The target is a bacterial protein annotated as a regulatory component of a sensory transduction system.

Target sequence: MSGTDIPESARLTAVADVFDALTMTRPYKPAWSIDDAVRTIVAESGSHFEPRLVELFMDIMPTIRQIKQECDQRENDERNTRQLELRRPSA

Starting antibody Fv, numbered sequentially along each chain: VH: EVQLVESGGGLVQPGGSLRLSCAASGYTFTDYNMHWVRQAPGKGLEWIGGIYPKAGYTIFSPKFKGRFTISADTSKNTAYLQMNSLRAEDTAVYYCAREGRMSSLDYWGQGTLVTVSS VL: DIQMTQSPSSLSASVGDRVTITCRASSSSGIIVLHWYQQKPGKAPKLLIYSTSILQSGVPSRFSGSRSGTDFTLTISSLQPEDFATYYCQQSDVFDDLFTFGQGTKVEIK

Predicted complex (target, then binder):
Amino acid sequence: MSGTDIPESARLTAVADVFDALTMTRPYKPAWSIDDAVRTIVAESGSHFEPRLVELFMDIMPTIRQIKQECDQRENDERNTRQLELRRPSA
Amino acid sequence: EVQLVESGGGLVQPGGSLRLSCAASGYTFTDYNMHWVRQAPGKGLEWIGGIYPKAGYTIFSPKFKGRFTISADTSKNTAYLQMNSLRAEDTAVYYCAREGRMSSLDYWGQGTLVTVSS
Amino acid sequence: DIQMTQSPSSLSASVGDRVTITCRASSSSGIIVLHWYQQKPGKAPKLLIYSTSILQSGVPSRFSGSRSGTDFTLTISSLQPEDFATYYCQQSDVFDDLFTFGQGTKVEIK
Repeated sequence: MSGTDIPESARLTAVADVFDALTMTRPYKPAWSIDDAVRTIVAESGSHFEPRLVELFMDIMPTIRQIKQECDQRENDERNTRQLELRRPSA
Repeated sequence: EVQLVESGGGLVQPGGSLRLSCAASGYTFTDYNMHWVRQAPGKGLEWIGGIYPKAGYTIFSPKFKGRFTISADTSKNTAYLQMNSLRAEDTAVYYCAREGRMSSLDYWGQGTLVTVSS
Repeated sequence: DIQMTQSPSSLSASVGDRVTITCRASSSSGIIVLHWYQQKPGKAPKLLIYSTSILQSGVPSRFSGSRSGTDFTLTISSLQPEDFATYYCQQSDVFDDLFTFGQGTKVEIK
């Protein structure tokens, strides 16, 4: 029976915040892959995270993977274009 | 293949300074954090700190702040450990190690020995 | 500021024995990612297992890892002559990015 003092949506945000912290590029270290971040979150089911919240997060994971893949491809394409432009001699 | 080669170890008197180098090859140096780990004779592994070479950001074990600094030269694919005010207790083999997946240390150099003795 | 307590500090075993080494984290409040290393005398440590239970490439299947709460376990199912070494766990805390090694477990031939 759900009866925690904190709303479920706020508690799910805590799971998402860890996922974002692991998979986002940070000023002090490189991002982890989605698979490595998911493994870390799942390993904390029943300890740091409530199992139900991990299940809910995993239900939306296919959508998250597609969005992340599309964003990563766009960023790579932009970076590669910039590197090619910088290598071109000024006319 | 990934290779890490430490250098710069040797005999130094107490109070002296020494800079260790870790030359990296076989991967994109700026994509991975690099760490320094030491091991006193007959003792366990002790993490000193690390650097993200792309940004120059460093992190240290609380024990080592103040006397040791970590830097990197991305044009040479090399990380450095600057050790100052050395004491006998700093005698150890010093390793560099690359941070791989999930913060594992997936590649290690061979180590360089620092002996602090009068 | 998570401490890793590794046990035992040393053990003697025969070829073919099952060997179990444990690392215990001092706190359950962080998110702990834990790895195991093997170090032979005069050599650098070598990554064996990362993220509790994933074998690094080239590591024999007799090595396995598991977790129960804050207790992490390395098991060698049938000890071989080349497995006599010192084993270390290493953790990283997702929140503060500090690394900590256990003090090591020396596995010696009986």

All structures and binding effects described here are computed estimates and would need to be confirmed by experiment.

The first round tests light-chain I31Y, in CDR-L1, where the isoleucine packs against target V18, E44, H48 and F49. In the presence of I31Y, predicted binding appears greatly diminished. No reliable pose emerges, and a plausible inference is that this niche suits a compact hydrocarbon but cannot hold a tyrosine ring. The starting sequence remains the working design.

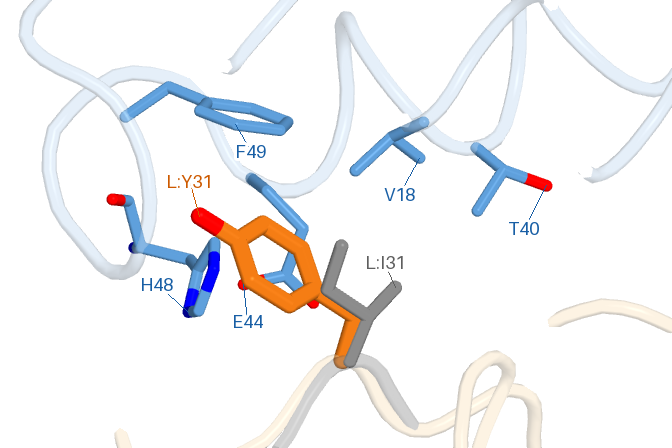
Light-chain I31Y, overlaid on the earlier pose near target V18, E44, H48 and F49, with the old side chain gray, the new one orange and target residues blue. In every panel, a dashed line is a polar contact in that particular model; the discussion ignores those that don't recur across predictions.

Light-chain S51Y replaces a CDR-L2 serine that lies against target R39 and hydrogen-bonds to it through both backbone and side chain. The computed verdict on S51Y is sharply reduced binding. The complex cannot be modelled with confidence. Tyrosine retains a hydroxyl but carries it much farther out, probably crowding a close polar contact.

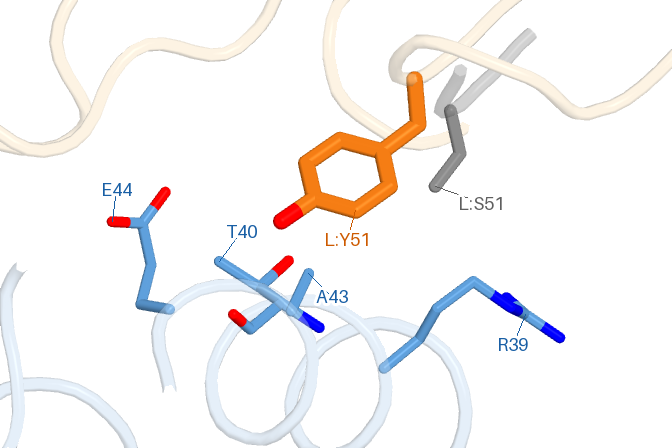
Light-chain S51Y beside target R39, T40, A43 and E44.

The next round combines heavy-chain Y52D + light-chain I31D. The CDR-H2 tyrosine rests on the target loop from P27 to P30, and the isoleucine occupies the niche by target E44. Predicted affinity falls far below that of the working design, and no dependable pose is found. Both substitutions trade packing surface for charge, one near a target glutamate, but their separate costs cannot be read from this pair.

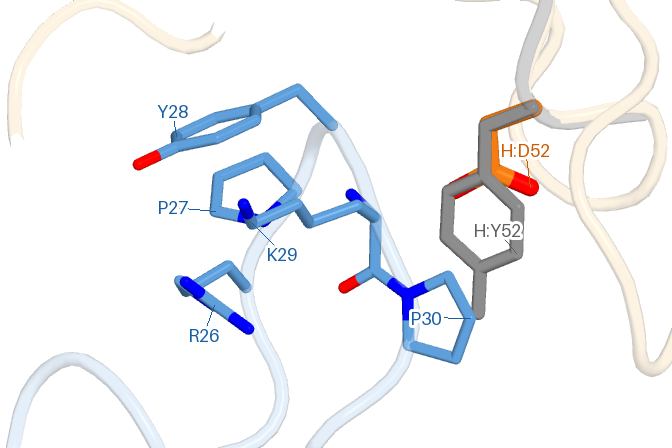
Heavy-chain Y52D, overlaid on the earlier pose along target R26 to P30.

Heavy-chain R101F, in CDR-H3, replaces an arginine that forms a salt bridge with target D36. With R101F present, modelled binding appears much weaker. The variant has no trustworthy pose. Beyond removing the charge pair, it may force a rigid, nonpolar ring into a polar setting.

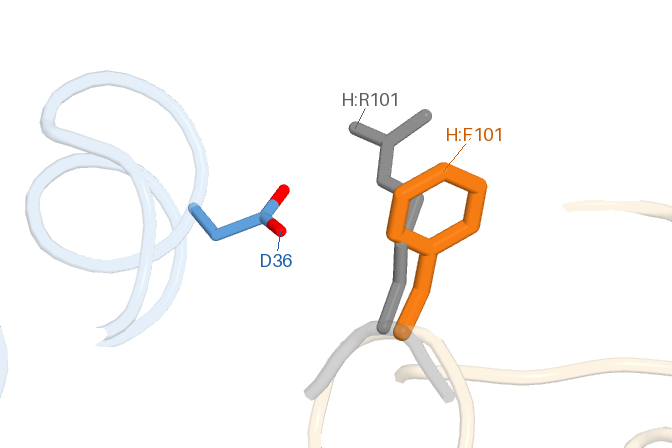
Heavy-chain R101F near target D36.

Heavy-chain Y52D is now tested alone, removing the ring that spans target P27, Y28, K29 and P30. The predicted verdict is reduced binding. The aspartate only grazes P27. Heavy-chain Y57 gains packing on that proline and the light-chain V94 backbone bonds to target K29, but these apparently cannot replace the broad aromatic contact.

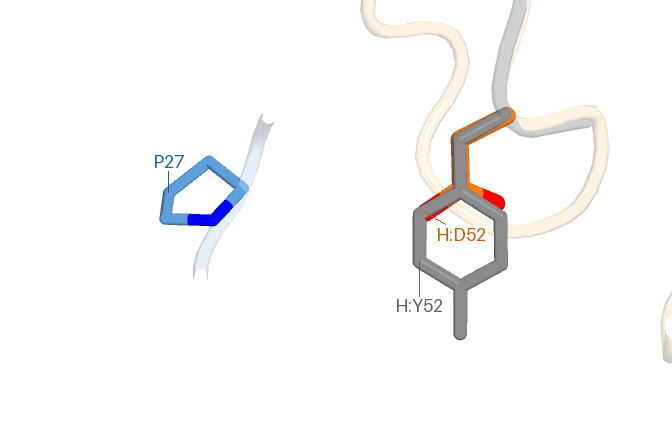
Heavy-chain Y52D near target P27, with the old binder overlaid on the new pose.

Heavy-chain Y52D + light-chain S29D pairs the same substitution with one at a CDR-L1 serine that just brushes target H48. Computed affinity declines from the working design. Heavy-chain D52 packs on target Y28, heavy-chain N33 and H35 hydrogen-bond to that residue, and the light-chain D29 backbone bonds to H48. These additions again seem not to repay the lost ring, and the starting sequence stays in place.

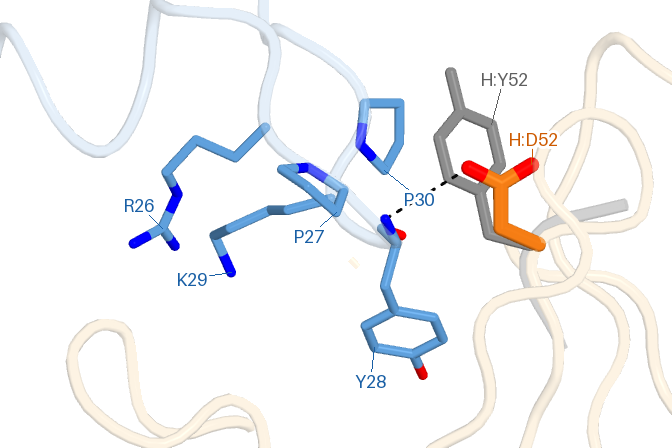
Heavy-chain Y52D along target R26, P27, Y28, K29 and P30.

Heavy-chain A55F + light-chain V94P alters a CDR-H2 alanine that scarcely reaches target P27 and a CDR-L3 valine that packs on target L22. In the presence of this pair, predicted binding appears enhanced. F55 packs on P27, while P94 keeps L22, adds target W32 and makes backbone hydrogen bonds to target R26 and K29. Nearby contacts also shift, with light-chain I32 gaining a backbone bond to target E44 and light-chain I31 leaving target V18. Aromatic rings pack well against proline, and a proline may steady CDR-L3, though neither substitution can be credited alone. Both enter the working design.

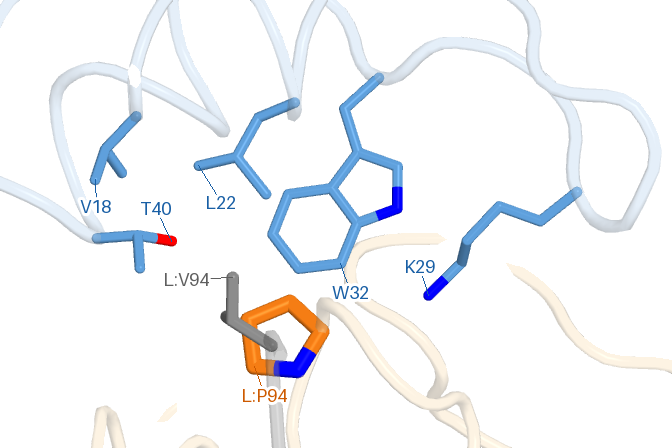
Light-chain V94P among target V18, L22, K29, W32 and T40.

Heavy-chain Y52K + light-chain I54L changes the loop-covering tyrosine and a CDR-L2 isoleucine lying against target R39. The modelled verdict is greatly reduced binding. L54 still packs on R39, but K52 offers only a hydrogen bond to the target R26 backbone. Heavy-chain F55 loses target P27, and light-chain P94 and D97 lose their polar links to target K29. Removal of the ring is the likelier cause, although the leucine may contribute.

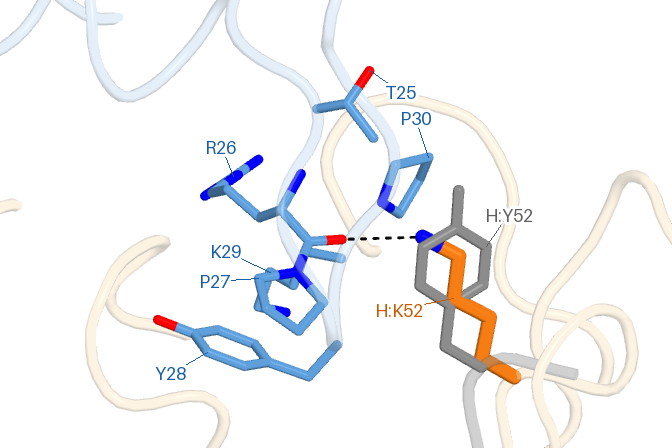
Heavy-chain Y52K beside the target loop from T25 to P30.

Light-chain I32V shortens a CDR-L1 residue whose backbone hydrogen-bonds to target E44. Predicted affinity shows essentially no departure from the working design. The bond persists, as might be expected of a main-chain contact, though light-chain F95 loses its packing on target L22. The isoleucine is kept.

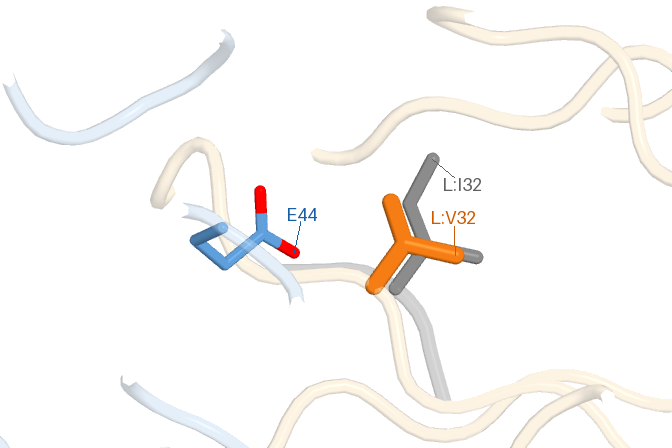
Light-chain I32V next to target E44.

Light-chain I31D + S51N alters the isoleucine now touching target E44, H48 and F49, and the serine bonded to target R39. With both present, computed binding appears severely diminished. No credible pose results. Charge repulsion at E44 or crowding at R39 could each be responsible.

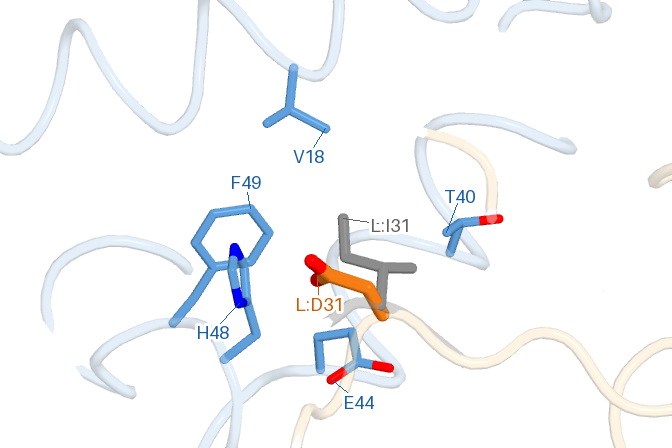
Light-chain I31D, overlaid on the earlier pose near target V18, E44, H48 and F49.

Heavy-chain M102L + S103D changes neighbors in CDR-H3. The methionine packs on target W32, D36 and R39, and the serine hydrogen-bonds to target K29. The predicted verdict is improved binding. L102 keeps W32 and D36, while D103 forms a salt bridge with K29 and packs on W32. Heavy-chain I59 also gains contact with target Y28. Giving the lysine a charged partner is a reasonable explanation, but the leucine's share is unknown. The working design takes both substitutions.

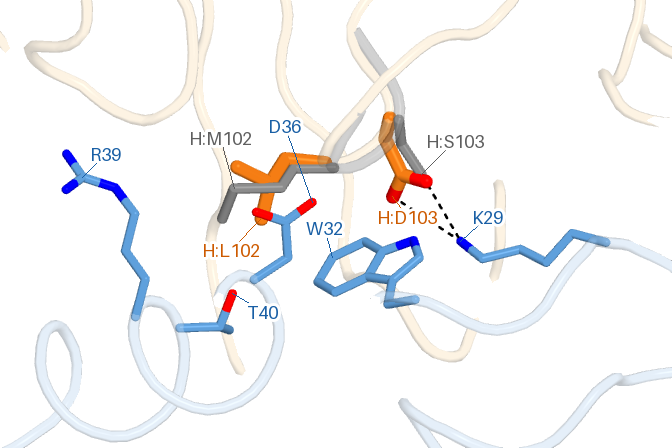
Heavy-chain M102L + S103D among target K29, W32, D36, R39 and T40.

Light-chain V33L lengthens a CDR-L1 valine in marginal contact with target W32 and T40. Modelled affinity stays about level with the working design. The leucine packs on W32, while light-chain I31 loses target F49, so the gain and loss may cancel. The valine stays.

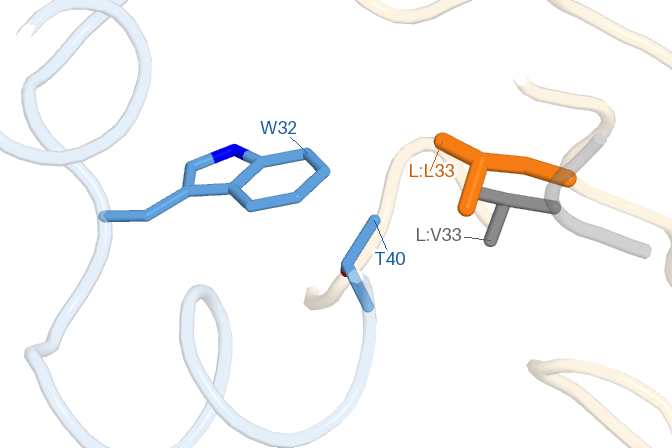
Light-chain V33L near target W32 and T40.

Heavy-chain R101N returns to the arginine paired with target D36. In the presence of R101N, predicted binding appears largely unaffected. The asparagine hardly reaches D36, so the salt bridge seems dispensable in this background. The earlier loss with phenylalanine may therefore owe more to ring shape or hydrophobicity than to the missing charge. The arginine is retained.

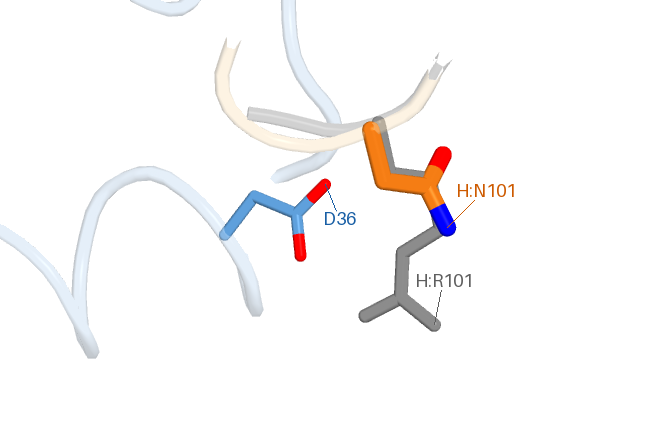
Heavy-chain R101N near target D36.

Heavy-chain L102H replaces the leucine packed against target W32 and D36. The computed verdict is drastically reduced binding. No convincing pose is obtained. Since methionine and leucine both fit here, the site probably prefers a pliable nonpolar chain to a flat, polar ring.

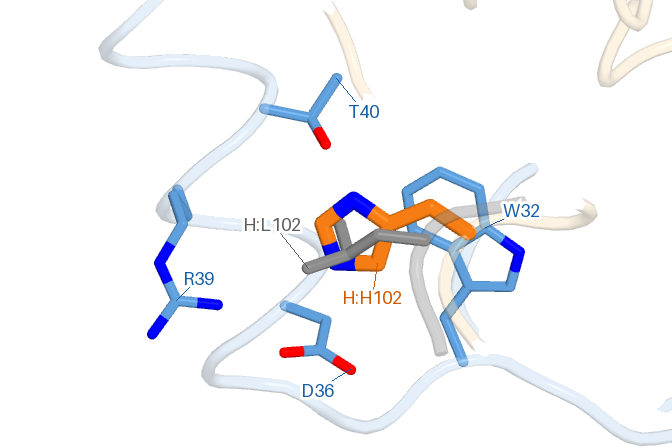
Heavy-chain L102H among target W32, D36, R39 and T40.

Light-chain F95L changes a CDR-L3 phenylalanine that packs on target V18, A21 and L22, with its backbone bonded to target Y28. Predicted affinity improves over the working design. The leucine keeps only L22, and light-chain I31 loses target F49. The contacts do not explain the gain, though a smaller side chain might relieve strain. F95L is carried forward.

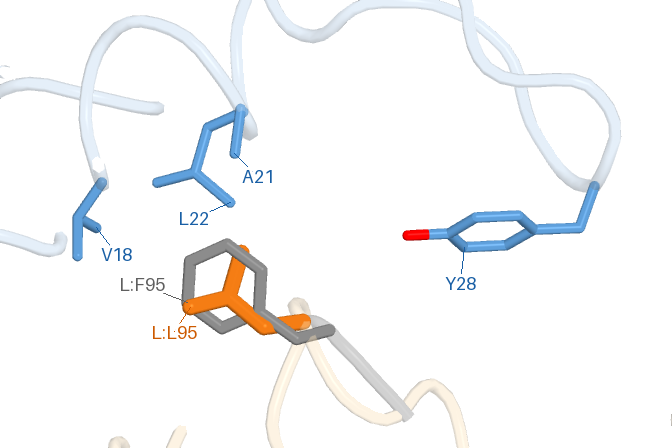
Light-chain F95L among target V18, A21, L22 and Y28.

The best design overall carries heavy-chain A55F + M102L + S103D and light-chain V94P + F95L. It has a confidently modelled interface and is predicted to bind far better than the starting antibody.

Final sequence: VH: EVQLVESGGGLVQPGGSLRLSCAASGYTFTDYNMHWVRQAPGKGLEWIGGIYPKFGYTIFSPKFKGRFTISADTSKNTAYLQMNSLRAEDTAVYYCAREGRLDSLDYWGQGTLVTVSS VL: DIQMTQSPSSLSASVGDRVTITCRASSSSGIIVLHWYQQKPGKAPKLLIYSTSILQSGVPSRFSGSRSGTDFTLTISSLQPEDFATYYCQQSDPLDDLFTFGQGTKVEIK

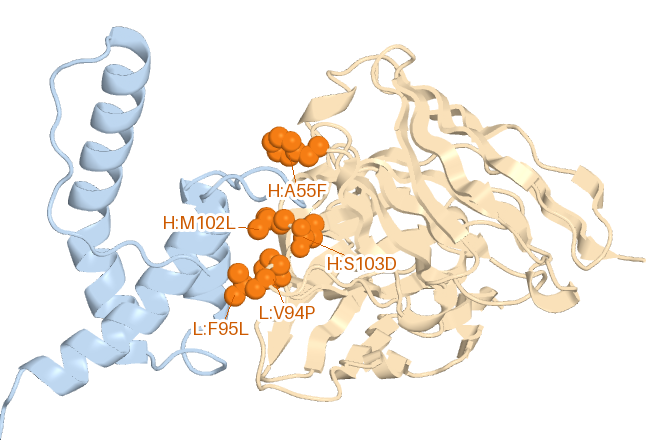
The final complex, with the target pale blue, the binder pale orange and side chains that differ from the start shown as orange spheres.

Against this target, the predictions favor aromatic cover for the P27 to P30 loop, supplied by heavy-chain Y52, F55 and Y57. They favor acidic partners for target K29, at heavy-chain 103 and light-chain 97, and moderate nonpolar side chains around target L22 and W32, namely light-chain P94 and L95 and heavy-chain L102. Some of these preferences rest on paired substitutions or on contacts that were never varied.

On the light chain, the predictions support keeping the compact I31 against target V18, E44 and H48, and the small S51 against target R39. Light-chain 32 and 33 tolerate conservative aliphatic exchanges, and heavy-chain 101 accepts asparagine as well as arginine. The changes to avoid are a charged replacement for heavy-chain Y52, tyrosine or probably aspartate at light-chain 31, tyrosine at light-chain 51, phenylalanine at heavy-chain 101 and histidine at heavy-chain 102.